# Mutational analysis of a nanobody designed against a rhodanese-like protein

The target was a rhodanese-like domain-containing protein from Mollicutes.

Target sequence: MKNSIEISNEKFFELLDKGWQVIDVRDKYEYENFEKFLPSLNISYPEVLEDVKKKWPNLDAKLIFVCNHGNRSGLTARYLHKLGYFNVYVLDTGIAGL

Starting nanobody, numbered sequentially along the chain: QVQLVESGGGLVQPGGRLRLSCAASGFTSDIDIMQWYRQSPGTERELVAAILVDNNYTDYGDSVKGRFTISRDNAKTTVYLEMNSLKPEDTATYYCSAFHDGKLYWGRGTQVTVSS

Computed backbone of the complex, before any changes:
């Protein structure tokens, strides 16, 4: 069951072509030692939650959160939606499905 | 005073189950996220499970998905972790964590040991 936050692989690549930022919310060890999508910025799940407005002062920031299977990224995106960031999505399959 | 108190840890055989509890107190407004992390010696803390308080959206670490369940009791501001089909790899100190007003808070942890 999908909602408006989770996006397909096809939509993911469409948004990348439009300049959306990929944020990999896995921890540093995972990002450094396992497969990752590039280009991306690694900001671990706890780091994203702390000081969101400092990282993205503009509520119109265009972000796609990824992790291994979409789990941590789903929580992250929903929290940012609560804060007023409505241009945020989650890669439904995670990196594992790319 | 903000406080997170874990309980329910212990020694259990492989394939067993445990239920952890975390009581939250002293928060002046609603907690945004309640979660469980764990840490084994020589490793970094890893997210086990999380629940977004306002809509009960849940998330699980890959290694525990399908075996562990996070839930909460609104009446007592308590969050639970039901752990089933426990494996030696689940041996760790389990920490309750709350995300509130832009900050993460941590409990002292409870030890879970899975050994034959």
């Amino acid at each position: 069951m999908k909602n408006s936050i989770e996006i397909s692989n096809e939509k993911f690549f469409e948004l990348l072509d439009k300049g959306w930022q990929v944020i990999d919310v896995r921890d540093k060890y995972e990002y450094e030692n396992f497969e990752k999508f590039l280009p991306s910025l690694n900001i671990s799940y706890p780091e994203v939650l702390e000081d969101v407005k400092k990282k993205w002062p503009n509520l119109d920031a265009k972000l796609i959160f990824v992790c291994n299977h979409g789990n941590r990224s789903g929580l992250t995106a929903r929290y940012l939606h609560k804060l007023g960031y409505f241009n945020v999505y989650v890669l439904d399959t995670g990196i594992a499905g790319l | 005073q903000v406080q997170l108190v874990e309980s329910g840890g212990g020694l259990v055989q492989p394939g067993g189950r445990l239920r952890l509890s975390c009581a939250a107190s002293g928060f002046t407004s609603d907690i945004d996220i309640m979660q469980w992390y764990r840490q084994s010696p020589g490793t970094e803390r890893e997210l086990v499970a999380a629940i977004l308080v306002d809509n009960n959206y849940t998330d699980y670490g890959d290694s525990v998905k399908g075996r562990f369940t996070i839930s909460r009791d609104n009446a007592k501001t308590t969050v639970y972790l039901e752990m089933n089909s426990l494996k030696p790899e689940d041996t760790a100190t389990y920490y309750c964590s709350a995300f509130h007003d832009g900050k993460l808070y941590w409990g002292r942890g409870t030890q879970v040991t899975v050994s034959s």

All structures and all effects on binding described here came from computation rather than experiment.

1. The nanobody mutations I33V+Y57Q+F99H+G102F were predicted to destabilize the complex severely. In the parent sequence, I33 lay against target L49, and F99 in CDR3 against target L49, E50 and Y79. Y57 in CDR2 covered target G74, L75 and R78 and hydrogen-bonded to R78. The mutant could not be placed reliably on the target, and no single mutation could be blamed. The parent was retained.

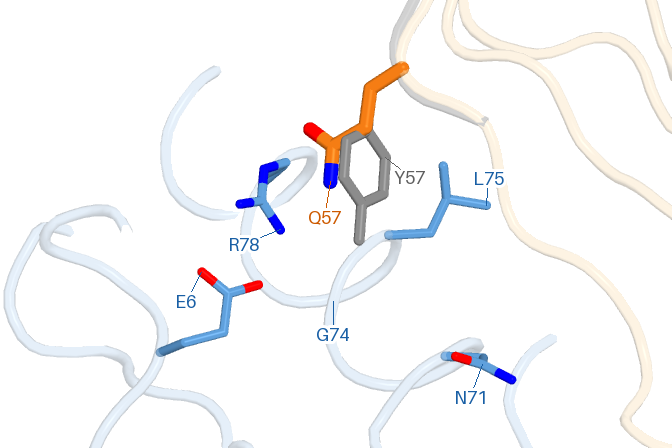
Y57Q overlaid on the parent's pose near target G74, L75 and R78, with the old side chain gray, the new one orange and target residues blue. Each close-up shows one of several predicted models, with close polar atoms joined by dashes; the discussion ignores those that don't recur across predictions.

2. The design carrying D32L+D54Y+Y57L+G102H was expected to be a much weaker binder than the parent. D32 in CDR1 had rested on target Y79 and formed a salt bridge with target K82, an interaction that leucine cannot make. Losing that charge together with the ring at position 57 may have been costly, but the model offered no dependable binding mode in which to check this.

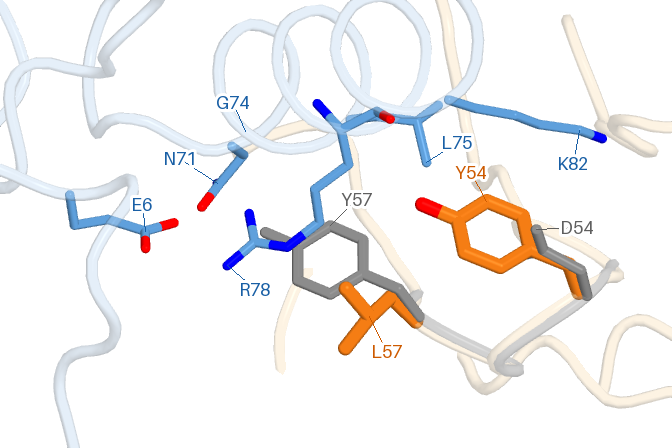
Y57L and D54Y overlaid on the parent's pose, with target L75, R78 and K82.

3. Y57R alone was predicted to destabilize the complex. The arginine formed a salt bridge with target E6, but gave up the tyrosine's packing and brought a positive charge close to target R78. Elsewhere, nanobody D59 gained a salt bridge with target R72, while nanobody I33 lost contact with target L49. The new charge pairs apparently did not compensate for the lost packing and the repulsion.

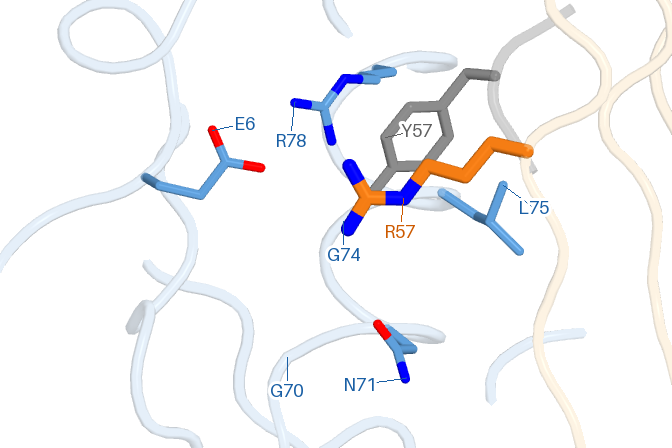
Y57R with target E6, G74, L75 and R78.

4. A far weaker binder was expected from D32L+L52H+Y57F+D59Y. In the parent's CDR2, L52 leaned on target R78, and D59 lay against target N71 while hydrogen-bonding to the backbone of target R72. These residues were replaced along with Y57 and the salt-bridging D32. No credible complex emerged, so the individual effects remained unresolved.

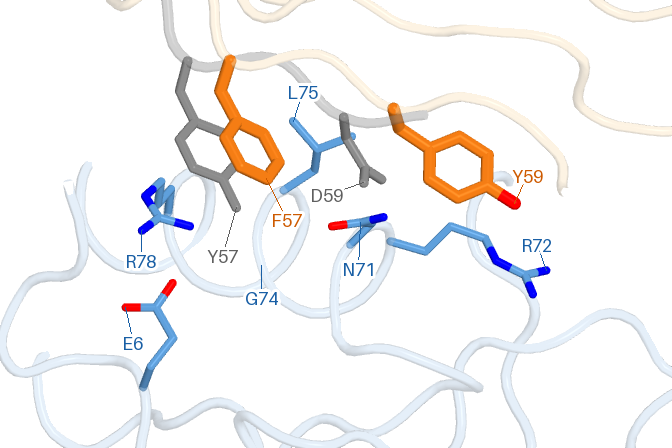
Y57F and D59Y with target N71, R72, L75 and R78.

5. With Y57W, the nanobody was expected to be a weaker binder. Tryptophan still covered target G74, L75 and R78, although without the hydrogen bond to R78. Nanobody L47 also lost its packing on target Y45, and nanobody D59 its bond to the target R72 backbone. These losses suggested that the larger ring was accommodated at the expense of neighboring contacts.

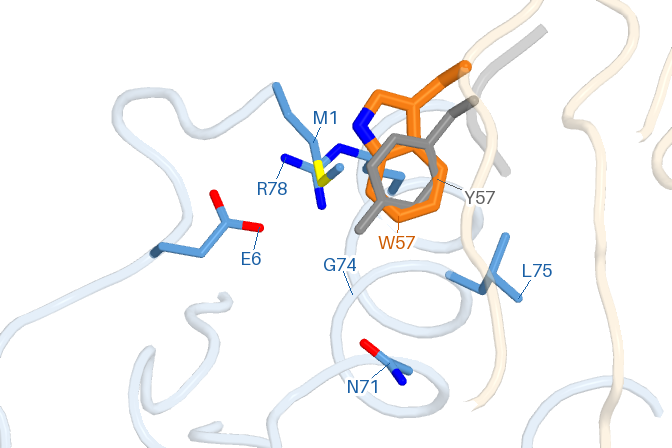
Y57W with target G74, L75 and R78.

6. The combination I33V+Y57G+F99L+L104R was predicted to destabilize the complex greatly. It removed the side chain at position 57, shrank both residues that met target L49, and replaced L104, which in CDR3 had rested on target E50. The combined loss of nonpolar surface was a plausible cause, though the mutant's placement was too uncertain to confirm it.

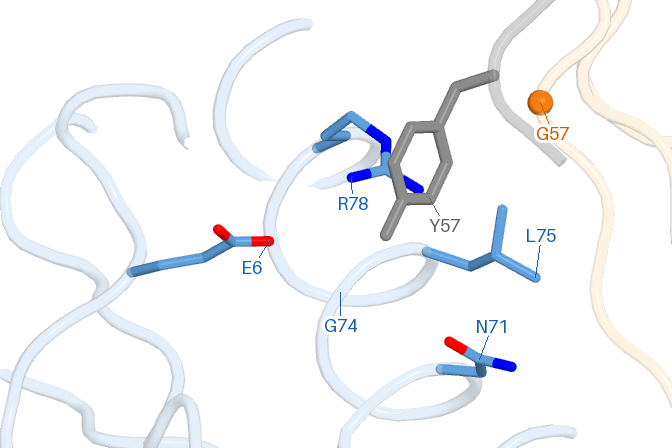
Y57G with target G74, L75 and R78.

7. D59N was predicted to leave the stability of the complex essentially unchanged. Asparagine stayed against target N71 and hydrogen-bonded to that residue's backbone instead of the backbone of target R72. A negative charge therefore seemed unnecessary here, provided a similar polar group remained. The mutation was not carried forward.

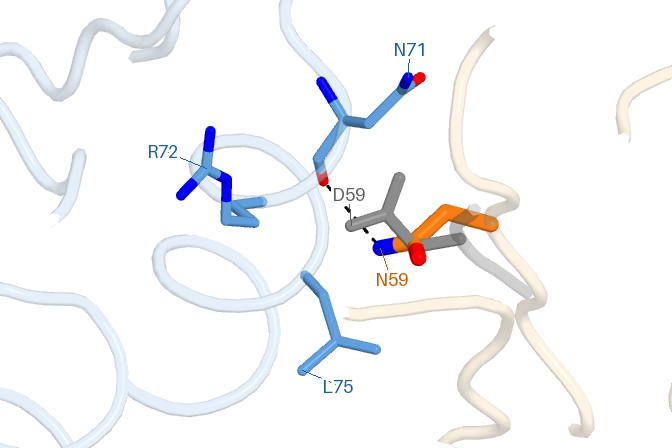
D59N with target N71, R72 and L75.

8. The design with A50V+L52A+Y57W+G102R was expected to be a much weaker binder. In the parent, A50 in CDR2 only grazed target Y45 and L75, and G102 in CDR3 only grazed target E50 and Y79. Both were enlarged, while the leucine that met target R78 was shortened. Y57W had already been unfavorable alone, but without a trustworthy model the other contributions could not be assessed.

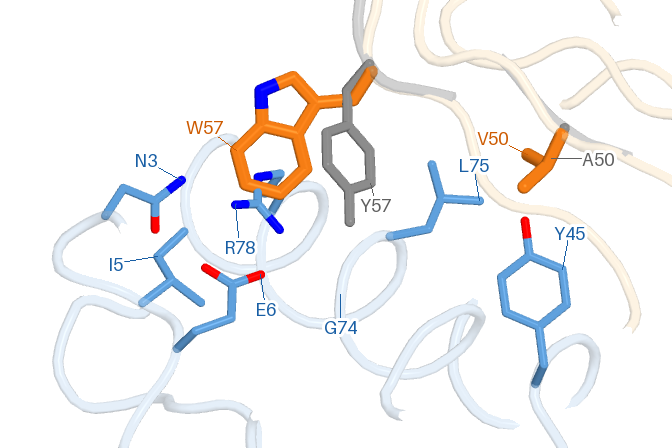
Y57W and A50V overlaid on the parent's pose, with target Y45, G74, L75 and R78.

9. On its own, A50V was predicted to destabilize the complex. The alanine's slight contact with target Y45 and L75 might have implied room to fill, yet the valine design had no well-defined binding mode. A branched side chain may have crowded this site or disturbed the nanobody itself; the contacts did not reveal the cause.

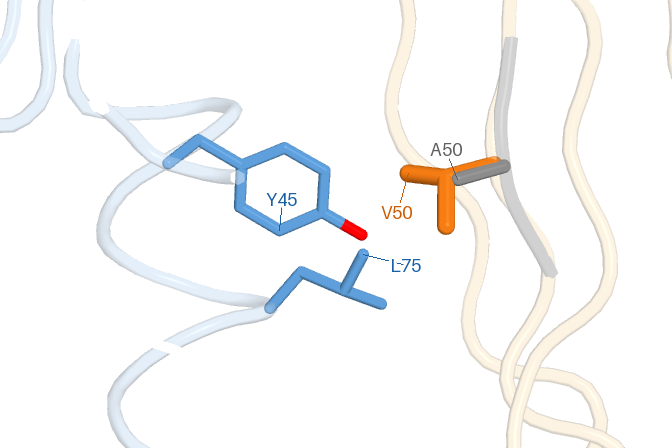
A50V overlaid on the parent's pose, with target Y45 and L75.

10. L104Y was expected to give neither a stronger nor a weaker binder. Tyrosine kept the contact with target E50, added packing on target P46 and hydrogen-bonded to the P46 backbone. These additions brought no clear benefit, perhaps because the hydroxyl had to shed water to form its bond. The parent was kept.

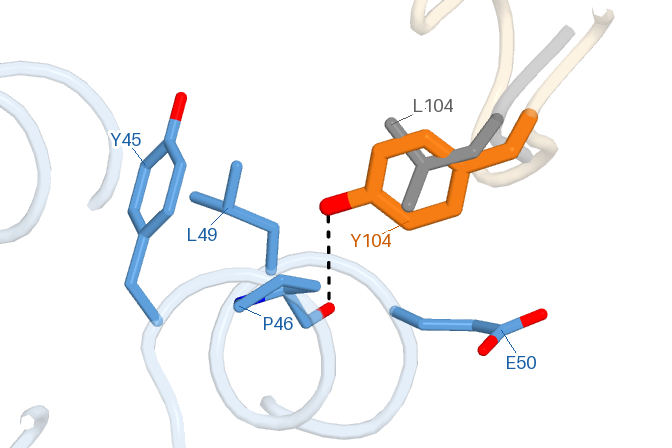
L104Y with target Y45, P46, L49 and E50.

11. Little change in stability was predicted for L104E. Glutamate replaced the leucine's packing with a negative charge near target E50, while nanobody I33 gained contact with target Y79. That gain may have offset the repulsion, or the leucine may have contributed little in the first place. The mutation was not adopted.

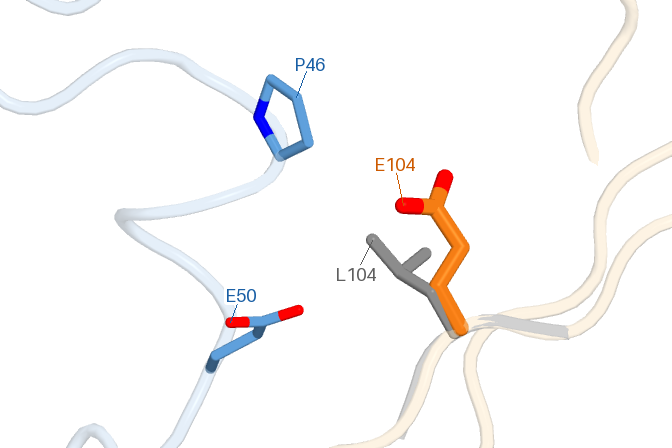
L104E with target P46 and E50.

12. The single mutation I33V was expected to produce a weaker binder. Isoleucine at this CDR1 position had reached target L49, whereas valine, one carbon shorter, lost that contact and merely brushed target Y45. The full length of the isoleucine thus appeared to matter, which may also have contributed to the outcomes of designs 1 and 6.

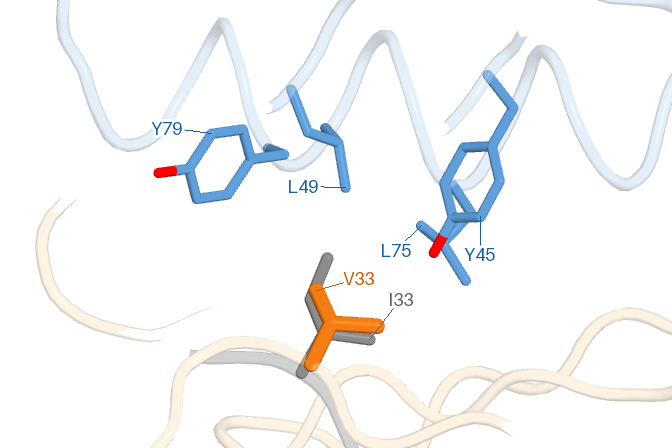
I33V with target Y45, L49, L75 and Y79.

13. Severe destabilization of the complex was predicted for I33A+A50Y+Y57N+G102R. This design further shortened the side chain that had met target L49, placed a bulky ring at position 50 and removed the ring covering target G74 and L75. The outcome agreed with the single mutations at these positions, although no reliable structure was obtained to apportion the loss.

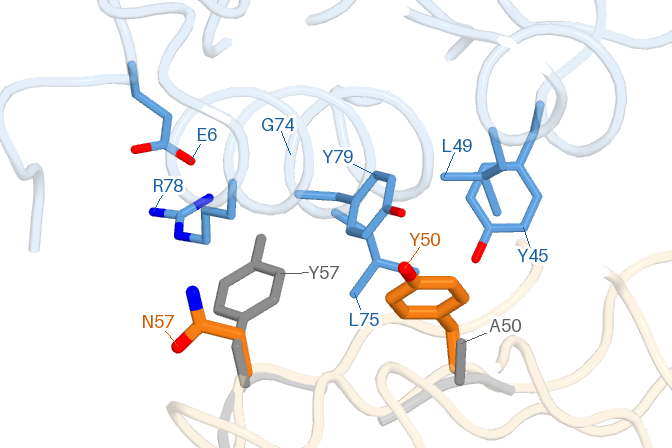
Y57N and A50Y overlaid on the parent's pose, with target Y45, G74, L75 and R78.

14. Y57P was expected to make the nanobody a weaker binder, and its position on the target became uncertain. Proline lacks the flat aromatic face that had covered target G74, L75 and R78. It also restricts the backbone and removes an amide hydrogen, so it may have distorted CDR2.

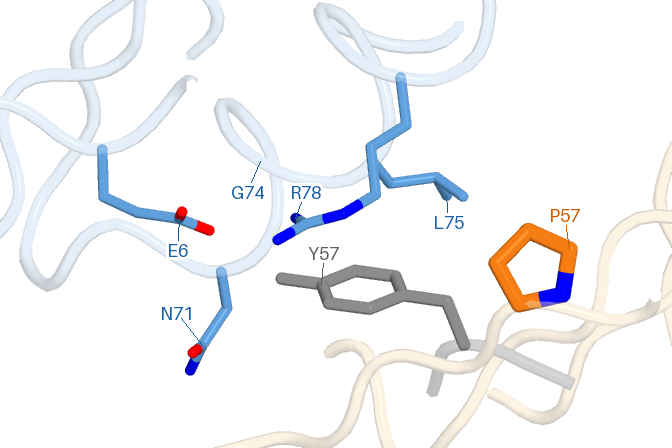
Y57P with target G74, L75 and R78.

15. L104F was predicted to stabilize the complex. Whereas leucine had packed only on target E50, phenylalanine spanned target P46, L49 and E50. Tyrosine in design 10 had reached P46 but not L49, which suggested that the benefit came from a wholly nonpolar ring settling against that leucine. This design became the parent sequence.

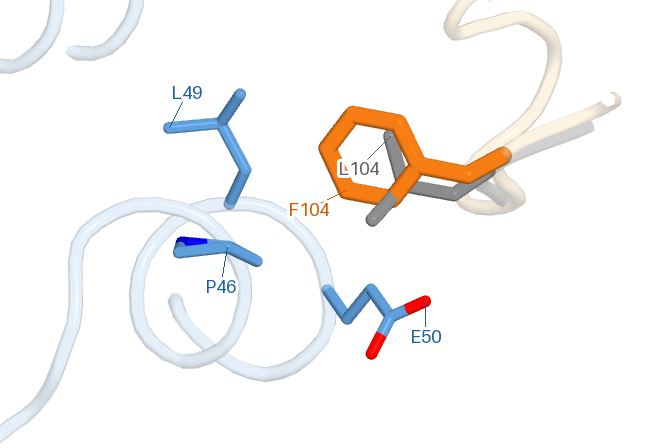
L104F with target P46, L49 and E50.

16. Added to the new parent, V53I+N55E+Y57F+F99L was expected to give a stronger binder, and it was retained. In CDR2, position 53 made no persistent target contact before or after, and E55 only skimmed target K82. F57 lost the hydrogen bond to target R78 but kept the tyrosine's packing and extended it to target N71. L99 stayed on target L49 and Y79 while releasing E50. Nanobody I33 and L52 both gained contact with target Y79, nanobody D54 packed less on target K82, and the backbone hydrogen bond to target N71 passed from nanobody Y60 to T58. Closer packing around Y79 may have explained the gain, but no mutation could be credited individually. Y57F and F99L had appeared in designs 4 and 6, illustrating that an unfavorable combination can contain acceptable mutations.

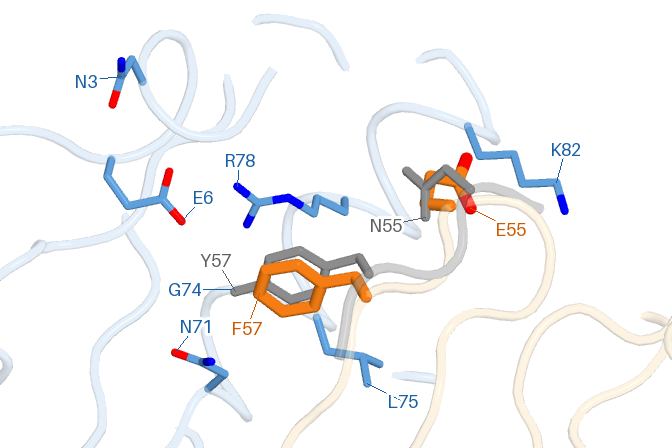
Y57F and N55E with target N71, G74, L75, R78 and K82.

The best design carried V53I+N55E+Y57F+F99L+L104F. It was expected to be a much stronger binder than the starting nanobody, although its interface was modelled with only moderate confidence.

Final sequence: QVQLVESGGGLVQPGGRLRLSCAASGFTSDIDIMQWYRQSPGTERELVAAILIDENFTDYGDSVKGRFTISRDNAKTTVYLEMNSLKPEDTATYYCSALHDGKFYWGRGTQVTVSS

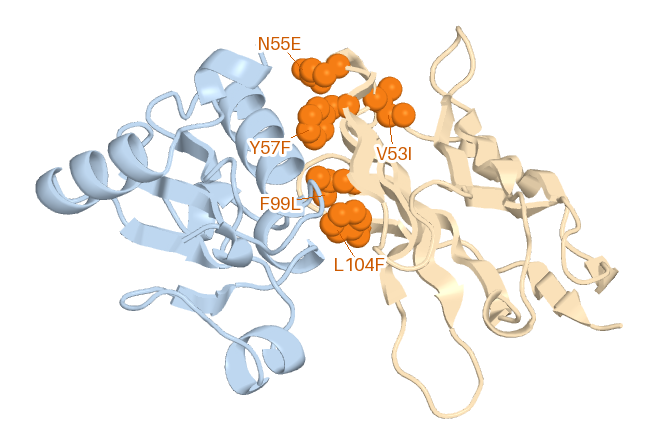
The final complex, with the target pale blue, the nanobody pale orange and side chains differing from the start shown as orange spheres.

Overall, the predictions favored close nonpolar packing on the target's helices. Target L49 and Y79 were best served by isoleucine at nanobody position 33, accompanied by leucine or phenylalanine at 99, while phenylalanine at 104 covered target P46, L49 and E50. The surface formed by target G74, L75 and R78 suited a single aromatic ring at position 57, for which a hydroxyl appeared dispensable.

Polar contacts surrounded this core in the final model, though most were not tested individually. Nanobody D32 and D54 formed salt bridges with target K82, nanobody K103 paired with target D51, and nanobody Q35 hydrogen-bonded to target Y45. Position 59 accepted aspartate or asparagine against the target's N71–R72 segment. The predictions argued against shortening nanobody I33, enlarging A50, or placing arginine, tryptophan or proline at position 57.